The target is the ribonuclease P protein component from Bacillales.

Target sequence: MKKKNRIKKNEDFQQVFKKGKSIANRQFVIYTLHRAEEKEFRLGLSVSKKIGNAVTRNRVKRLVKQIFLEEKDFLSTGKDYIVIARKPAAELNYEEVRNSLFHLFKKARLLTKKKNGEK

Starting minibinder sequence: MSDEELFRLFTRKRSLFLYYFFKYGKYDEDDDDVYYDFDSDPSERGKVFKKLWDFFDDMEDVNAENVRNLLSNPEFQEVNRRFMRLMQ

Modelled complex:
């Protein structure tokens, strides 16, 4: 995932929590904040240490990053997204992570339109 | 209190906690994550943050019954009061 698509500064995380919207299910919490002058999304991650060891936490982070990259043409642009993985996310495979994130994307109306020919 | 009011109150408490959790957290380039290592922080802040994190993370389902039980829990209320004093 490109550097421009990542939230890395604590202050940027703080602004999303202060001003943003949140939605959650059993596996994830997603915060979003609209950024007026940006076209690209940015993704910030936080994974509970209770999920498991570094290997498990890194796998969950990689799956979330993969899904955001795959769905970037359909995700609402100009937003900061923070995804917080909760303990039950540790047991999920790729398809289960994707389904759980899409459940939240749909509820928060974060999906725009489908890309032709690649669905 | 209505379910909507319960969820709004819960979300505000969680958002406020996460705001400060990420204020004191550190970005780890190897993990590509921002986290706070409260196990290494023996201060009152470290103890309070660990307890609040556990309360929020241990709630398996975010539903009205579980939120009501959390918000009425005397231990949660006490830890949240300690948190509010620390963050003033």
């Amino acid at each position: 995932m490109k550097k421009k698509n990542r939230i890395k500064k604590n202050e940027d995380f703080q602004q999303v929590f202060k001003k943003g919207k949140s939605i959650a299910n059993r596996q994830f919490v997603i915060y979003t904040l609209h950024r007026a002058e940006e076209k690209e999304f940015r993704l910030g991650l936080s994974v509970s240490k209770k999920i498991g060891n570094a290997v498990t936490r890194n796998r969950v982070k990689r799956l979330v990053k993969q899904i955001f990259l795959e769905e970037k043409d359909f995700l609402s642009t100009g937003k900061d997204y923070i995804v917080i993985a909760r303990k039950p996310a540790a047991e999920l495979n790729y398809e289960e992570v994707r389904n759980s994130l899409f459940h939240l994307f749909k509820k928060a109306r974060l999906l725009t339109k489908k890309k032709n020919g690649e669905k | 209190m209505s379910d909507e009011e319960l969820f709004r109150l819960f979300t505000r408490k969680r958002s406020l906690f996460l705001y400060y959790f990420f204020k004191y957290g550190k970005y780890d380039e190897d993990d590509d994550d921002v986290y706070y290592d409260f196990d290494s922080d023996p201060s009152e802040r470290g103890k309070v943050f660990k307890k609040l994190w556990d309360f929020f993370d241990d709630m398996e389902d975010v539903n009205a019954e579980n939120v009501r039980n959390l918000l009425s829990n005397p231990e949660f209320q006490e830890v949240n009061r300690r948190f509010m004093r620390l963050m003033q």

Every structure and every effect on binding described here is computed, not measured.

The first step is D61N, at a binder loop aspartate that forms a salt bridge with target R26. The edit is predicted to be neutral, and the starting design remains the template, the design on which edits are made. The asparagine only grazes R26, while binder K23 gains a backbone hydrogen bond to target N10. The salt bridge may contribute little, or the new bond may offset its loss.

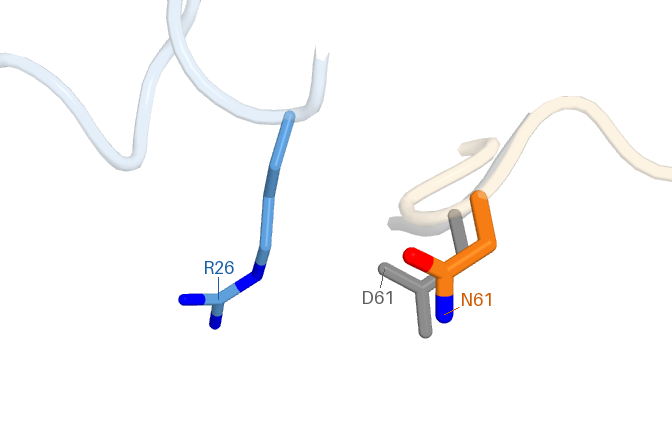
D61N beside target R26, with the old side chain in gray, the new one in orange and the target in blue. Here and below, any dashes link polar atoms that lie close in one sampled model; the description keeps to bonds found in a majority of the models.

V34N replaces a valine in the binder's second strand that rests against target F13. The result is a large predicted gain, and this design becomes the template. The asparagine keeps the F13 contact, lies against target K8, and hydrogen-bonds to the K8 backbone and target N10. Backbone hydrogen bonds also join it to target L45 and S46, suggesting that the binder strand now pairs more closely with the target strand. Nearby, binder Y27 gains a hydrogen bond to K8, and binder D31 a salt bridge to target K49.

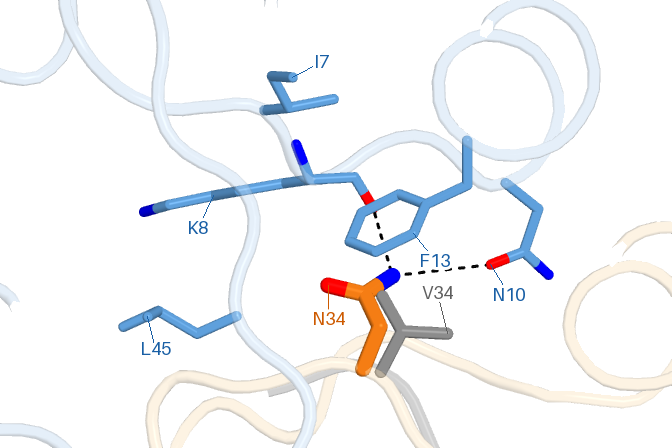
V34N among target I7, K8, N10, F13 and L45.

F22Y adds a hydroxyl to a phenylalanine in the binder's first helix, which sits against target F13, F17 and S46 and has a backbone hydrogen bond to target N10. The variant ranks far lower. Tyrosine retains the aromatic contacts and hydrogen-bonds to S46, but the N10 bond disappears, as do the links just gained by binder Y27 and D31. The hydroxyl may be costly to fit into this largely nonpolar site.

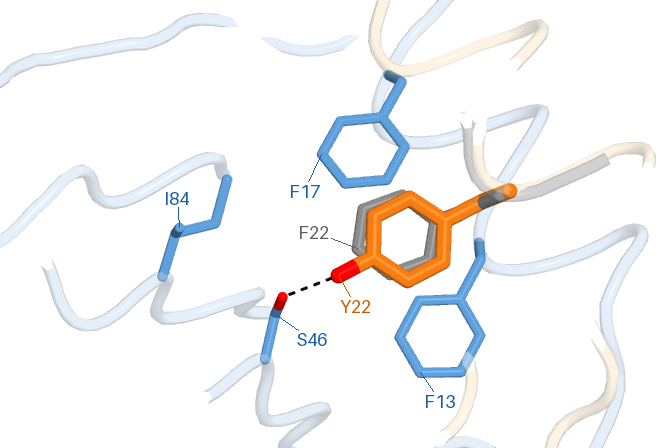
F22Y with target F13, F17, S46 and I84.

D31G removes a binder loop side chain that forms salt bridges with target K49 and R57; the residue also has a backbone hydrogen bond to target K61. A large predicted loss follows. Glycine makes none of these interactions and merely brushes target I7 and K8 in a shifted pose. Both the missing charge and a more flexible loop could contribute.

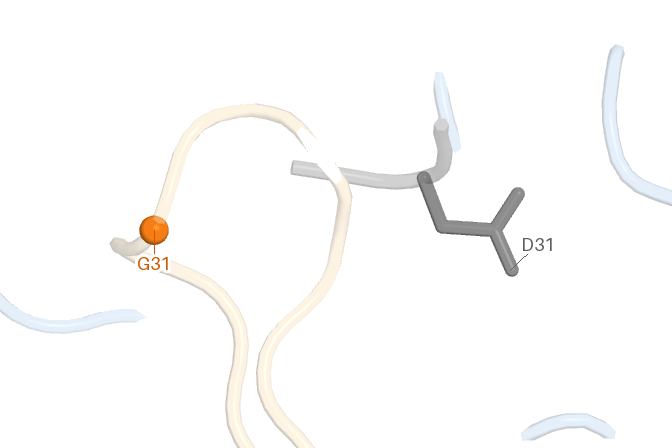
D31G, with the old binder overlaid on the new pose.

K23V+E60N+V62I alters the binder's first helix and the loop after its second. In the template, K23 lies against target Q14, E60 grazes target R26 and R86, and V62 has no lasting target contact. By the score, the combination is far inferior. V23 and N60 contact the target much as their predecessors do, and I62 just reaches target A24 and R86. Binder D31 loses its bridge to target K49, and binder D33 its contact with target L45. These modest changes do not readily explain the loss, and no single edit can be blamed.

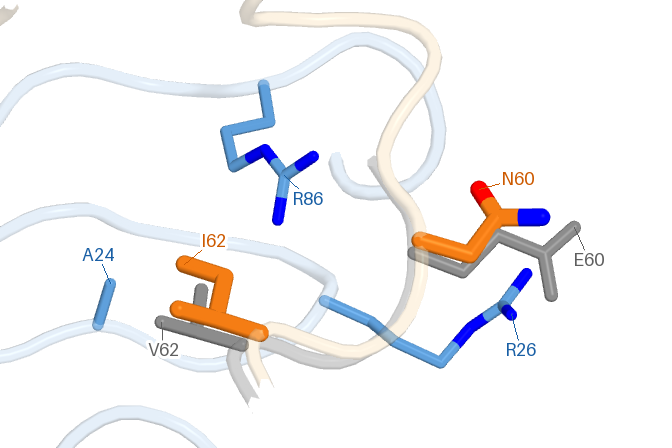
E60N and V62I near target A24, R26 and R86.

Y19H changes a first-helix tyrosine that leans on target Q14 and K18, with a backbone hydrogen bond to Q14. It is predicted to be strongly deleterious. The variant cannot be placed reliably on the target, so there are no new contacts from which to infer a cause.

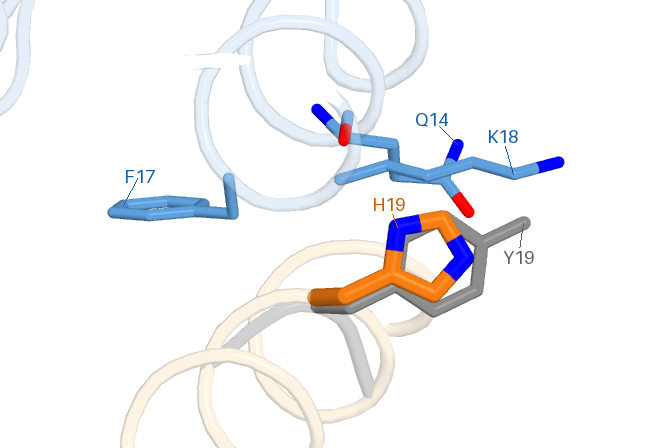
Y19H with target Q14, F17 and K18.

N34F replaces the binder asparagine that touches target F13 and hydrogen-bonds with target K8, N10, L45 and S46. The variant ranks about level with the template, which keeps N34. Phenylalanine gives up the bonds to K8 and N10, but fits against N10 and F13 and preserves the backbone bonds to L45 and S46. That backbone pairing, absent with valine, may therefore matter more than side-chain polarity.

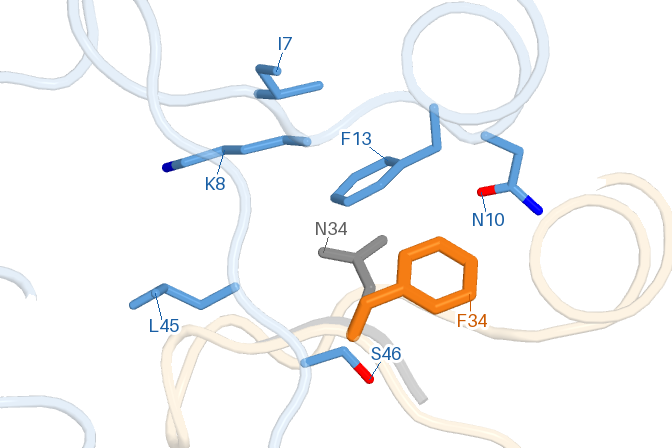
N34F among target I7, K8, N10, F13, L45 and S46.

Y27E puts an acid in the binder's first strand, where tyrosine lies along target K8 and hydrogen-bonds to it. This step gives a large predicted loss. Glutamate contacts target N10 instead, and the backbone bonds from binder D31 to target K61 and from binder N34 to target L45 are lost. Although an acid might seem a natural partner for lysine, the ring probably offers a surface that helps position this segment.

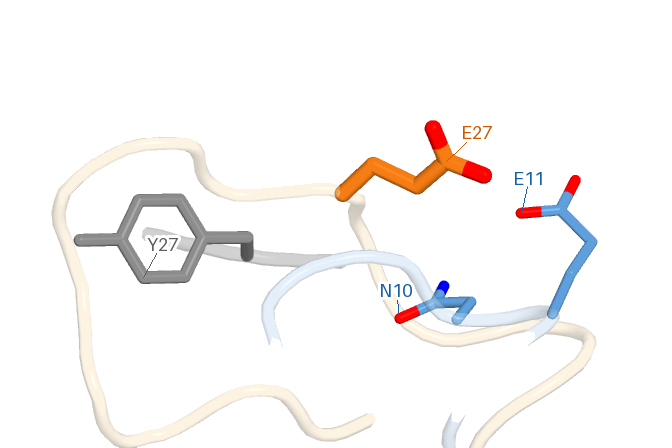
Y27E near target N10 and E11, with the old binder overlaid on the new pose.

Y35V shortens a second-strand side chain that covers target S48 and K49. The design ranks lower. Valine makes only glancing contact with target S46 and V47, and K49 exchanges its salt bridge with binder D31 for one with binder D37. Valine generally suits strands, but here it seems too short to replace the ring's packing.

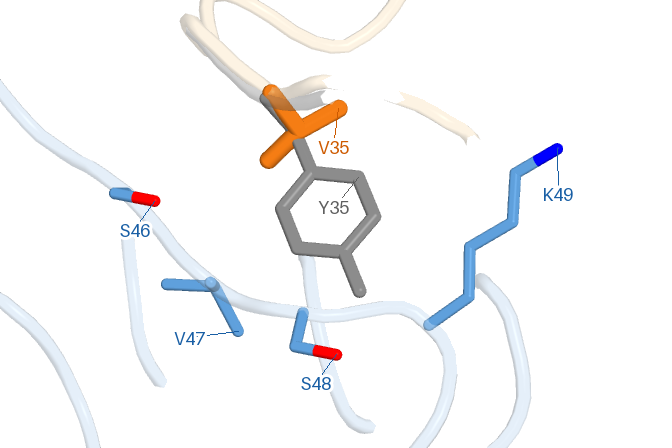
Y35V alongside target S46, V47, S48 and K49.

K23R exchanges one basic residue for another where the binder's first helix meets target Q14. The score is essentially unchanged, and the template keeps lysine. Arginine only skims target N10 and Q14, suggesting that close side-chain contact here is of minor importance.

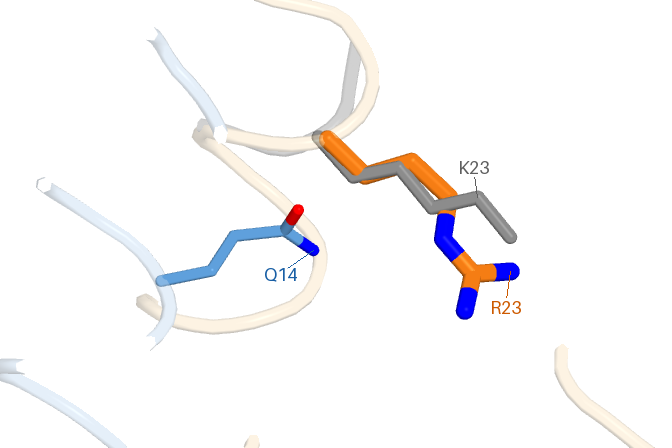
K23R beside target Q14.

D33A trims a second-strand aspartate that contacts target L45, forms a salt bridge with target K61 and hydrogen-bonds to the backbone of target V47. The edit is predicted to be beneficial and enters the template. Alanine touches this patch only lightly, but binder D31 now bridges to K61 in place of target K49, and binder Y19 gains a hydrogen bond to target Q14. A small side chain may avoid the cost of confining a charge against the target strand, while D31 takes over the pairing with K61.

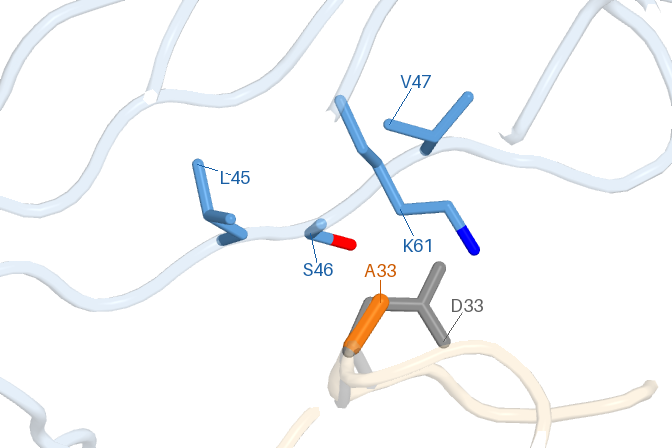
D33A with target L45, S46, V47 and K61.

Y27E is next applied to the A33 template, in which the tyrosine still rests on target K8 and hydrogen-bonds to it. The result is far inferior by the score. Glutamate settles against target K9 and N10, bonding to the N10 backbone, while binder D31 loses its bridge to target R57 and its backbone bond to target K61. Again the damage appears to spread into the adjoining loop.

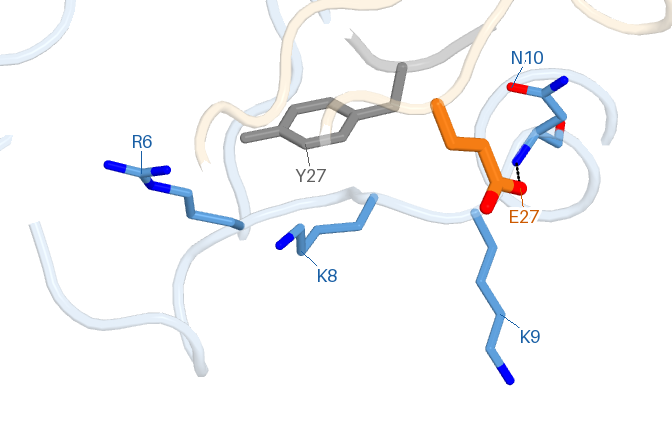
Y27E near target R6, K8, K9 and N10.

F22Y is also made on this template, where the phenylalanine has its original contacts with target N10, F13, F17 and S46. The predicted loss is large. Tyrosine keeps all of these and adds a hydrogen bond to S46, so loss of its N10 bond cannot be the general explanation. Contacts change along the helix, with binder S15 no longer packed against target Y31, perhaps because the hydroxyl nudges the helix aside.

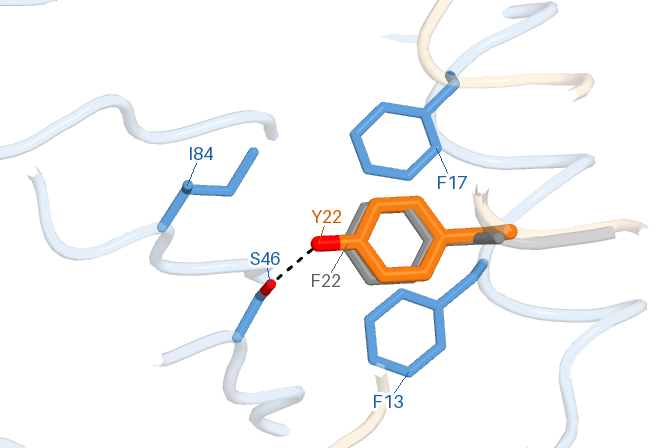
F22Y against target F13, F17, S46 and I84.

Y19E+D57E+V62I spans the binder's first two helices and the following loop. Beforehand, Y19 hydrogen-bonds to target Q14 and leans on Q14 and K18, D57 has a salt bridge and a backbone hydrogen bond to target R86, and V62 makes no persistent target contact. The combination is superior by the score and becomes the template. E19 reproduces the tyrosine's contacts, E57 bonds to the backbone of target K87, and I62 rests against R86. Binder E60 also gains a backbone bond to R86, and binder D61 closes against target R26. A better-seated loop is a plausible cause, but no edit is isolated, and V62I also appears in the earlier combination that ranks far lower.

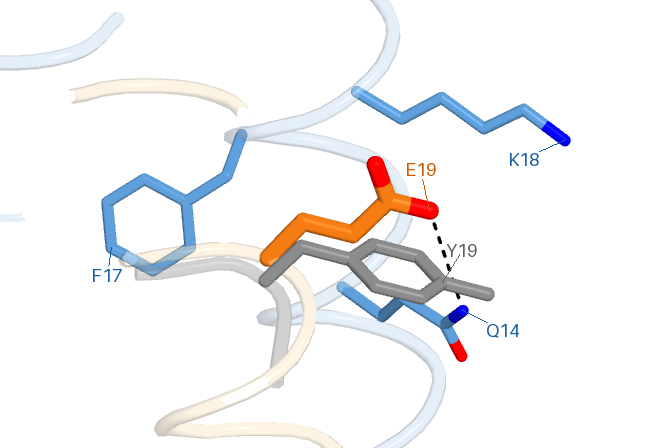
Y19E with target Q14, F17 and K18.

On the updated template, Y27E again replaces the ring that contacts and hydrogen-bonds to target K8. It is predicted to be highly deleterious. Glutamate scarcely reaches target K8 and N10, and binder D31 loses its bridge to target R57 and its backbone bond to target K61. That backbone bond is lost in every Y27E variant, supporting a role for the tyrosine in holding the loop in place.

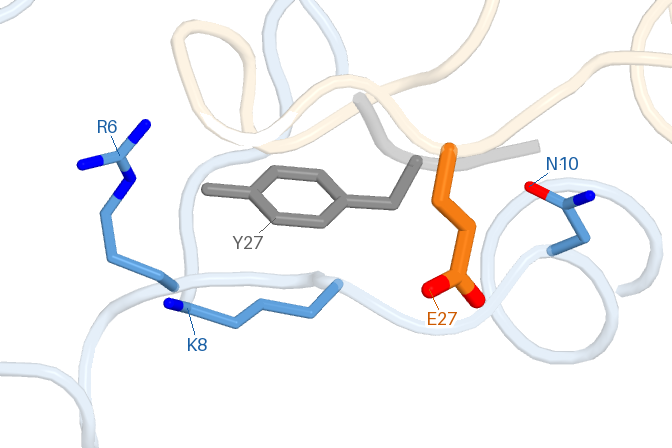
Y27E beside target R6, K8 and N10.

F22Y on the same template modifies the ring seated against target F13, F17 and S46. The design ranks much lower. Tyrosine hydrogen-bonds to S46 and makes a backbone bond to target N10, but binder E19, Y27 and N34 lose bonds to target Q14, K8 and S46, respectively. In each template, the hydroxyl's new bond seems insufficient to pay for accommodating it.

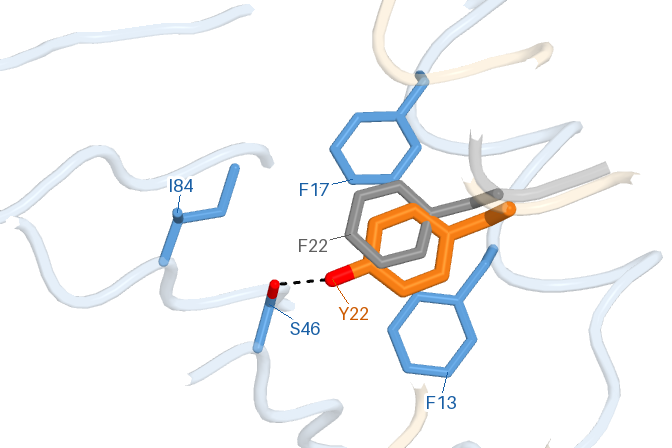
F22Y among target F13, F17, S46 and I84.

The best design overall carries Y19E+D33A+V34N+D57E+V62I. It ranks far higher than the starting design, and its interface is predicted with confidence.

Final sequence: MSDEELFRLFTRKRSLFLEYFFKYGKYDEDDDANYYDFDSDPSERGKVFKKLWDFFEDMEDINAENVRNLLSNPEFQEVNRRFMRLMQ

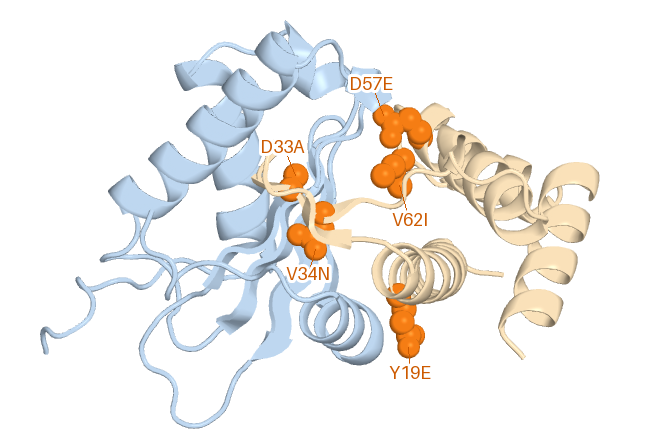
The final complex, with the target in pale blue, the binder in pale orange and side chains that differ from the start as orange spheres.

The predictions favor a binder with a nonpolar helix face, L18 and F22, over target F13, F17, Y31 and I84, and a strand whose backbone pairs with target L45 and S46. In that binder strand, position 34 does better with asparagine or phenylalanine than with valine, and position 33 with alanine than with aspartate. Tyrosines are favored at binder positions 27 and 35, against target K8 and K49.

Around this core, acidic binder residues meet the basic target: D31 pairs with R57 and K61, D32 with R6 and K65, D54 with K50, and E60 and D61 with R26, although the charge at 61 appears dispensable. Binder E19, E57 and I62 are supported only as a set. The predictions argue against tyrosine at 22, glutamate at 27, glycine at 31, histidine at 19, valine at 35 and the combination K23V+E60N+V62I. Even on this positively charged surface, they favor preserving aromatic packing at 22 and 27 over adding a hydroxyl or a negative charge there.